Side-chain replacements in a minibinder against a Bacteroidota oxidoreductase

The surface that the binder covers on this Bacteroidota oxidoreductase combines loops bearing exposed aromatic rings, a stretch of strand, and a helix with polar and acidic side chains. The 66-residue minibinder lays two helices across it. All structures and binding effects described here are computed, and none comes from experiment.

Target sequence: MKFTATVLHKRILNPETIVLQLTKGGFQFKAGQYLVLSFPDDKTSREYSIYSGENEDFLEVLIKIVPKGAFTNRIATVNVGDSLVIDGPHGFFILNPEEVLYKKHVFVASGTGISPFSSYIKTYPTLDYQLLHGIRMVDEAIEPQRYAPDKLVFCVSRGVTDHFSGRVTNYLTQTSIDLQAIYYLCGNSAMINDVSDILEQKGVPVKNIRTEAFF

Starting binder sequence: MSREELREEAREEARRLKEKFEKYLDEDGNDGAVKEFTKLIRREMQQVANYFDEEEFKELLKEVFQ

The predicted pose of the binder on its target:
Amino acid sequence: MKFTATVLHKRILNPETIVLQLTKGGFQFKAGQYLVLSFPDDKTSREYSIYSGENEDFLEVLIKIVPKGAFTNRIATVNVGDSLVIDGPHGFFILNPEEVLYKKHVFVASGTGISPFSSYIKTYPTLDYQLLHGIRMVDEAIEPQRYAPDKLVFCVSRGVTDHFSGRVTNYLTQTSIDLQAIYYLCGNSAMINDVSDILEQKGVPVKNIRTEAFF
Amino acid sequence: MSREELREEAREEARRLKEKFEKYLDEDGNDGAVKEFTKLIRREMQQVANYFDEEEFKELLKEVFQ
């Protein structure tokens, strides 16, 4: 489905990170899917995981502003009422309905890789989950109020913190691993490969490690 | 969505994953990066594995890693 959406809101979370809220219309998706976003006057496009839940009356996308990125810098200047083109939904980084009912889920994110996990958790508010979020500094936390406090762990790789000091890989190496849980990994490729290797070495079945890399 | 429409979308997603893999390899001359990216794409192809029979999925994997 391809349609023109209107910007409803723009939330600036920090200088590098924004959330765009867009009109949904009749657009339907499964949590974990992505959309292709473009300007009406430009063929250039970018893929974004849908940050909002399946049943919300709007679409949200979580966008990291890249200093020399033409697309994301233009996105940083959009205003409420502006038009963007949406094409989608796409992708298969989705939950299995039976597993939602019966399995613990462990979500491992770096940076904006938290985006599909926000959509899962908003869509399935009773989901049995733990969320690990790798960030460089504490001020890079992304709307932590969306998650149960006892289910969210920040892994802070730089600076002084009262949270876990280190990367998500350090955390997983130092904690016991639930061999029965389903693991979903999203973010940069190095994190995904390193976390996957740790989980496999500790005995998590490969079929229970699911990934989506952000390039 | 029908079962056949879902399977066709899964095939299209597998093609997108393959194209991303090929594009990244064309831009990188480092054998270490090739090995790590190959591991990554192989894992990502699991997203669509349930939509193909075993023979079709083996064929997709061969195309990615040729």

The binder's first helix runs past target His90, Gly91 and Phe92. Its second reaches from the target helix carrying Asn193, Asp197 and Glu200, across the strand at Thr211 to Ala213, to Phe92. Each candidate is built on and compared with the baseline, the best design up to that point.

Lysine in place of binder Arg43 is predicted to bind worse. The arginine hydrogen-bonds to target Asn193, rests against Ser196 and forms salt bridges with Asp197 and Glu200, whereas lysine keeps only the Ser196 contact. Positive charge alone seems insufficient, probably because arginine's broad guanidinium group can engage several partners at once.

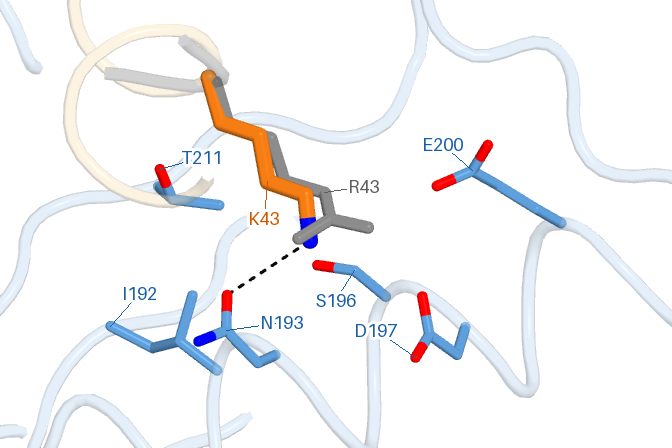
Lysine in place of binder Arg43 near target Asn193, Asp197 and Glu200, with the old side chain gray, the new one orange and target residues blue. Each close-up shows one of several predicted models, with close polar atoms joined by dashes; some don't hold up in repeat predictions, and the text doesn't count them.

A candidate with valine in place of binder Arg16, serine in place of Leu40, glutamine in place of Glu44 and threonine in place of Gln47 is predicted to bind far worse. In the baseline, Arg16 hydrogen-bonds to target His90, Leu40 lies against Ile192 and Phe215, and Glu44 and Gln47 bond to the backbone of the target strand. The candidate cannot be placed reliably on the target, and no single replacement can be blamed.

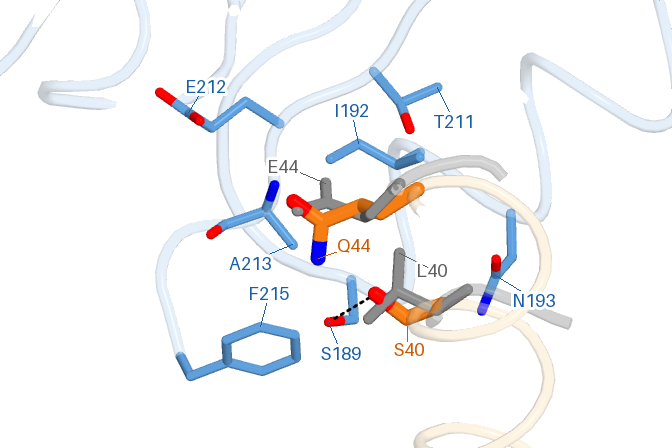
Serine in place of binder Leu40 and glutamine in place of Glu44, near target Ile192, Glu212, Ala213 and Phe215.

With phenylalanine in place of binder Ile41, predicted binding is about the same. Neither side chain touches the target consistently, so the larger ring apparently adds little. Elsewhere, binder Glu9 gains a hydrogen bond to target His90 and Arg43 loses its salt bridge to Asp197. The starting design remains the baseline.

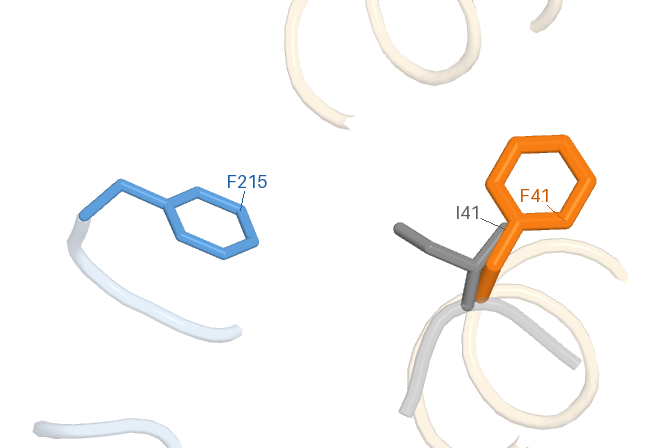
Phenylalanine in place of binder Ile41, shown with target Phe215.

Threonine in place of binder Leu6, glutamate in place of Arg16, aspartate in place of Glu44 and tryptophan in place of Tyr51 together give far worse predicted binding. No dependable arrangement of the complex emerges. Leu6 only grazes target Phe92 in the baseline, while Tyr51 sits against it. Reversing the charge beside target His90, or shortening the side chain that reaches the Ala213 backbone, could be harmful, but these effects cannot be separated.

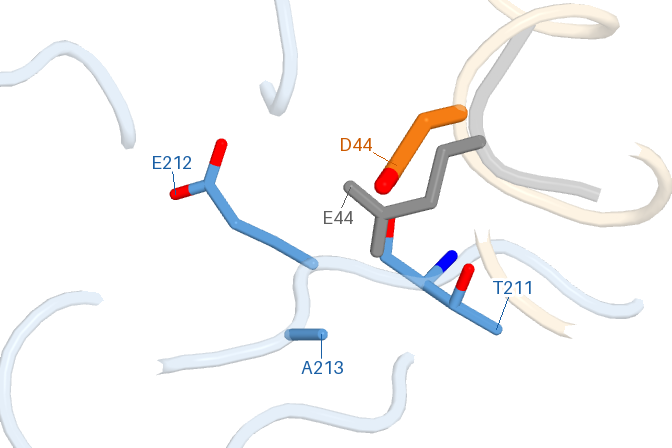
Aspartate in place of binder Glu44 near target Thr211, Glu212 and Ala213, with the candidate laid onto the baseline's pose.

Tyrosine in place of binder Gln47 is predicted to bind far worse. The glutamine fits against target Phe92 and Phe93 and hydrogen-bonds to the backbone of Thr211. With tyrosine the binder finds no convincing position, which suggests that a bulky, rigid ring cannot stand in for a slender amide between loop and strand.

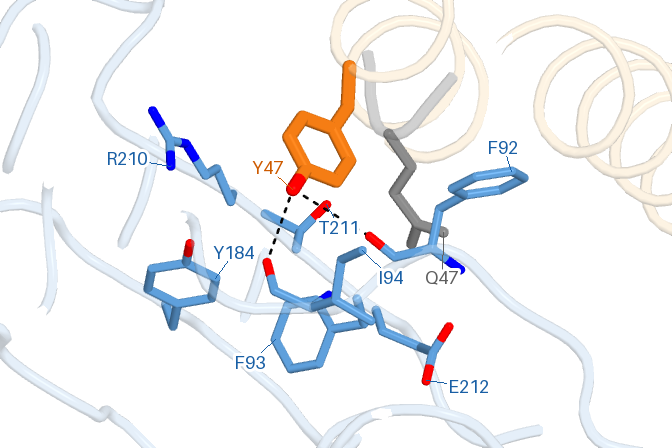
Tyrosine in place of binder Gln47, among target Phe92, Phe93, Ile94 and Thr211.

Predicted binding is worse with proline in place of binder Glu9. Glutamate lies against target Phe92, which proline scarcely reaches, and binder Gln47 loses contact with Phe93. Proline also lacks the backbone hydrogen needed within a helix, so it may disturb the first helix as well as leave the ring less covered.

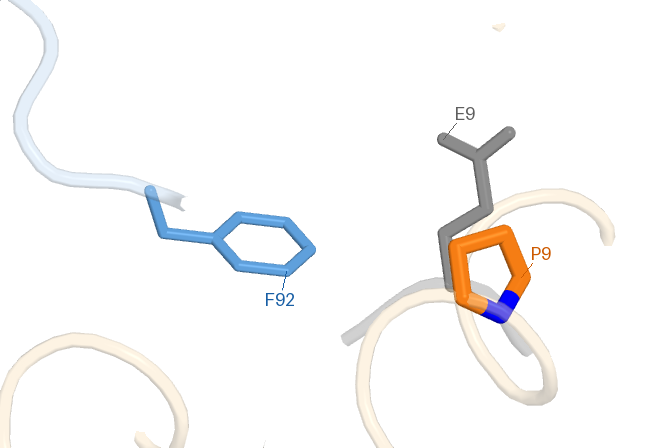
Proline in place of binder Glu9, beside target Phe92.

Glutamine in place of binder Glu44, on its own, is predicted to bind better. The glutamate presses against target Glu212, bringing two acids together, and bonds to the backbone of Ala213. Glutamine keeps that backbone bond and adds a hydrogen bond to Glu212, so the likely benefit is an amide donor of the same length where there was a repelling charge. Binder Gln47 now also bonds to Glu212, and Ile41 reaches Phe215. This candidate becomes the baseline.

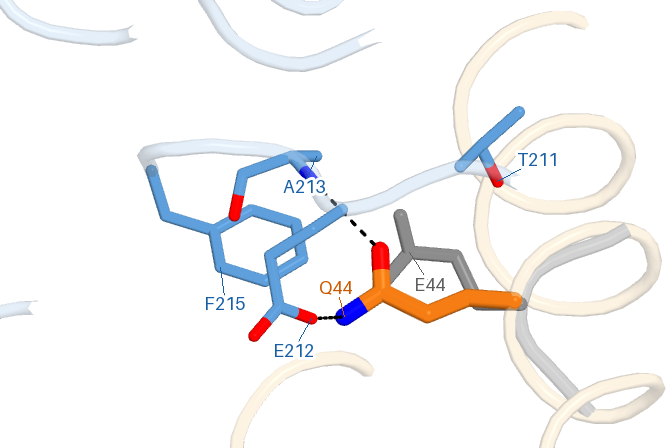
Glutamine in place of binder Glu44, near target Thr211, Glu212 and Ala213.

The candidate with phenylalanine in place of binder Tyr51 is predicted to bind far worse. The ring still meets target Phe92 and now touches Ile94 too. Binder Gln47, however, shifts toward Arg210 and Thr211, giving up its contact with Phe92 and its bond to Glu212, and Ile41 leaves Phe215. These shifts may contribute, but the contacts do not explain so large a loss from removing one hydroxyl.

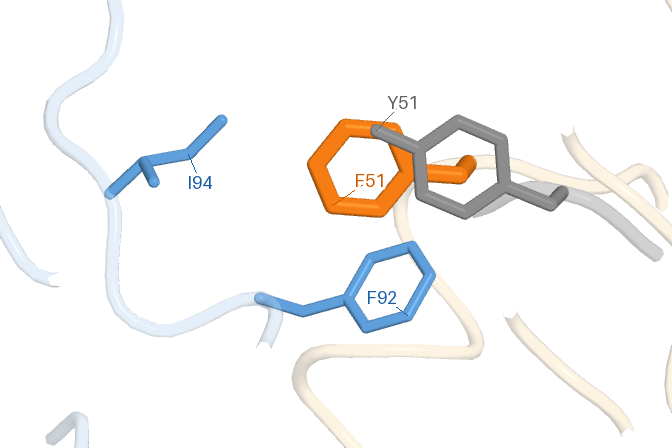
Phenylalanine in place of binder Tyr51, beside target Phe92 and Ile94.

Valine in place of binder Glu36 leaves predicted binding essentially unchanged. The side-chain hydrogen bond to target Asn193 disappears while the one made by the binder backbone persists, suggesting that the side chain matters little here. The baseline keeps Glu36.

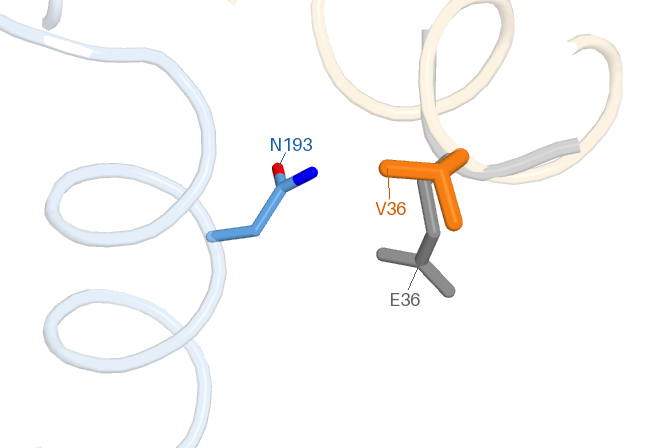
Valine in place of binder Glu36, beside target Asn193.

With threonine in place of binder Arg43, the design is predicted to bind worse. The short, neutral side chain touches target Thr211 but gives up Ser196 and the salt bridges to Asp197 and Glu200. Binder Gln44 also loses its bond to Glu212. As with lysine, the loss plausibly reflects how well arginine spans the acidic face of this helix.

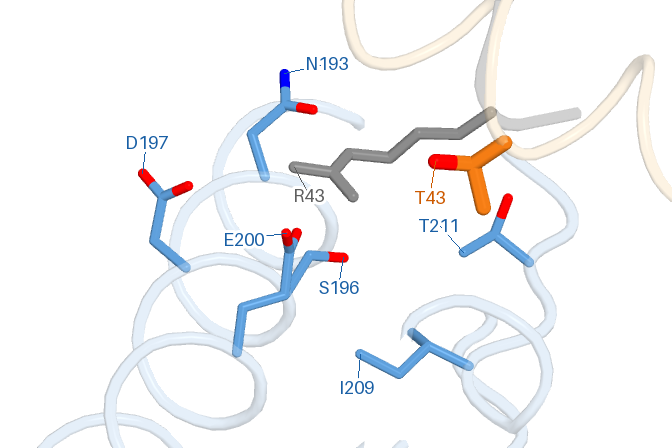
Threonine in place of binder Arg43, near target Ser196, Asp197, Glu200 and Thr211.

Leucine in place of binder Glu9 is predicted to bind better. It contacts target Gly91 as well as Phe92, and a nonpolar side chain that favors helices is probably a better cover for the aromatic ring than either glutamate or proline. Binder Leu6 settles onto Phe92, Glu12 bonds to His90 and Met1 meets target Lys30, although Glu13 loses its hold on Tyr34. Leu9 joins Gln44 in the new baseline.

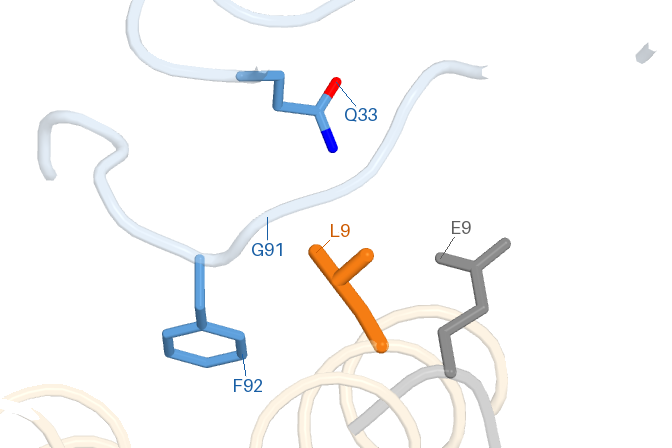
Leucine in place of binder Glu9, near target Gln33, Gly91 and Phe92.

Arginine in place of binder Lys20 gives worse predicted binding. Both residues form a salt bridge with target Glu47 and lie against Phe215, so their own contacts do not account for the difference. Binder Leu17 does lose contact with Phe215, perhaps because the larger head group alters the fit around that ring.

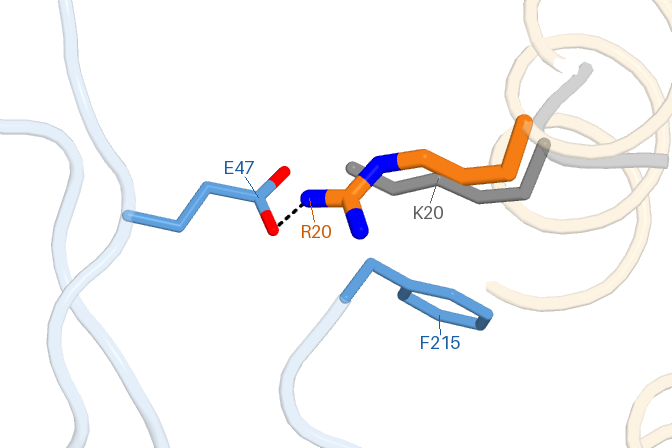
Arginine in place of binder Lys20, with target Glu47 and Phe215.

A candidate carrying lysine in place of binder Glu13, serine in place of both Lys20 and Arg43, and aspartate in place of Asn50 is predicted to bind far worse. Its position on the target is uncertain. The serines remove the charges that pair with target Glu47, Asp197 and Glu200, and aspartate removes the amide that bonds to the backbone of Lys207. Losing Arg43 fits the earlier results, but its share is unknown, as is the effect of Lys13 near target Glu212.

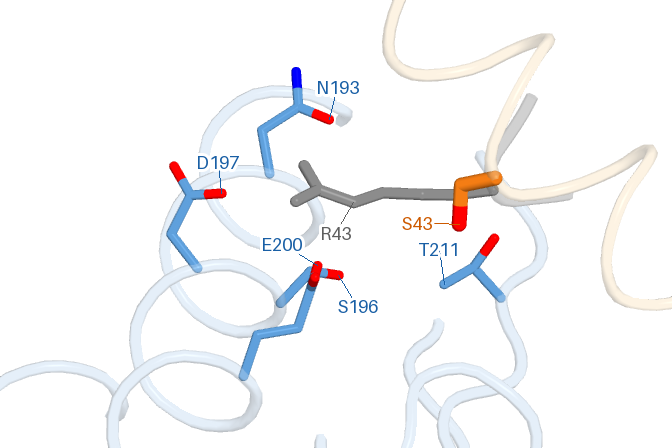
Serine in place of binder Arg43, near target Asn193, Ser196, Asp197 and Glu200.

A candidate carrying serine in place of both binder Glu13 and Asn30, glutamine in place of Glu36 and phenylalanine in place of Tyr51 is predicted to bind better. Glu13 lies against target Phe92 with its charge close to Glu212, whereas Ser13 touches Gly91 and removes that likely repulsion. Binder position 30 has no lasting contact either way, and Gln36 keeps only the backbone bond to Asn193. Phe51 extends from target Phe92 to Ile94 and Asn96, and binder Phe52 joins it on Phe92. No one replacement can be credited, and since Phe51 alone fares far worse on an earlier baseline, its effect may depend on its surroundings. All four are carried forward.

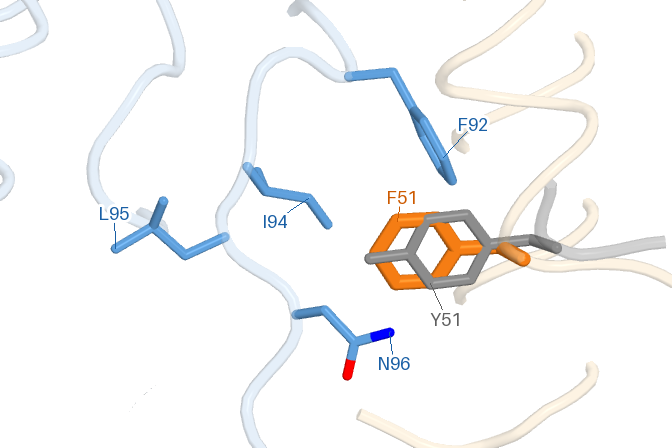
Phenylalanine in place of binder Tyr51, near target Phe92, Ile94 and Asn96.

Serine in place of binder Leu40 is predicted to bind worse. Leucine lies against target Ser189, Ile192 and Asn193. Serine hydrogen-bonds to Ser189 and touches Phe215 but no longer covers Ile192, and binder Leu17 comes away from Phe215. The new polar bond apparently does not repay the lost nonpolar packing, and Leu40 stays.

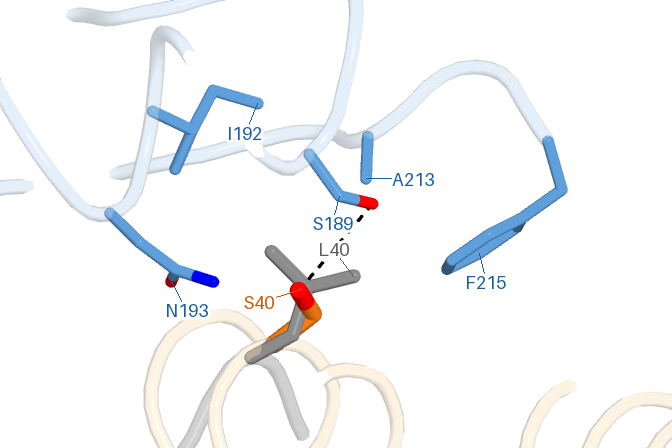
Serine in place of binder Leu40, among target Ser189, Ile192, Asn193 and Phe215.

The best design overall therefore carries Leu9, Ser13, Ser30, Gln36, Gln44 and Phe51. It is predicted to bind far better than the starting design, and its interface is modelled with confidence.

Final binder sequence: MSREELRELARESARRLKEKFEKYLDEDGSDGAVKQFTKLIRRQMQQVANFFDEEEFKELLKEVFQ

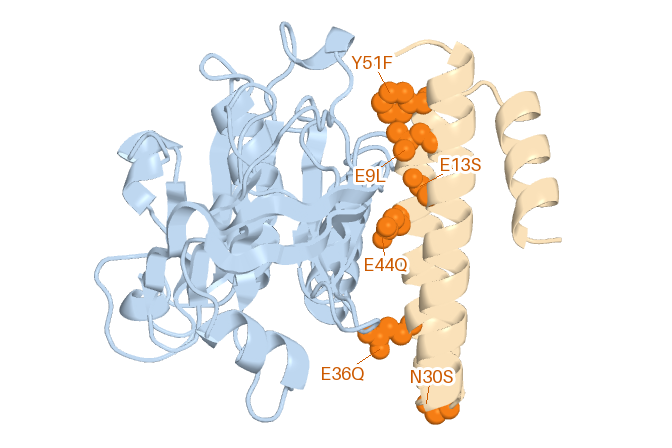
The whole final complex, with the target pale blue, the binder pale orange and side chains that differ from the start as orange spheres.

The predictions favor a binder that covers the target's nonpolar patches. Target Phe92 is surrounded by binder Leu6, Leu9, Ala10, Val48, Phe51 and Phe52, with direct support for leucine at position 9 and only conditional support for phenylalanine at 51. Target Phe215 meets binder Leu17, Phe37 and Lys20, and target Ile192 is better served by leucine than by serine at binder position 40.

Among polar residues, the predictions favor arginine at binder position 43 for target Asp197 and Glu200, lysine at 20 for target Glu47, and glutamine at 44 and 47, where hydrogen bonds to the target backbone are within reach. Positions 36 and 41 tolerate the replacements tried. The choices to avoid are an acid facing target Glu212, proline at position 9, tyrosine at 47, and the exchange of lysine for arginine or the reverse at 20 and 43.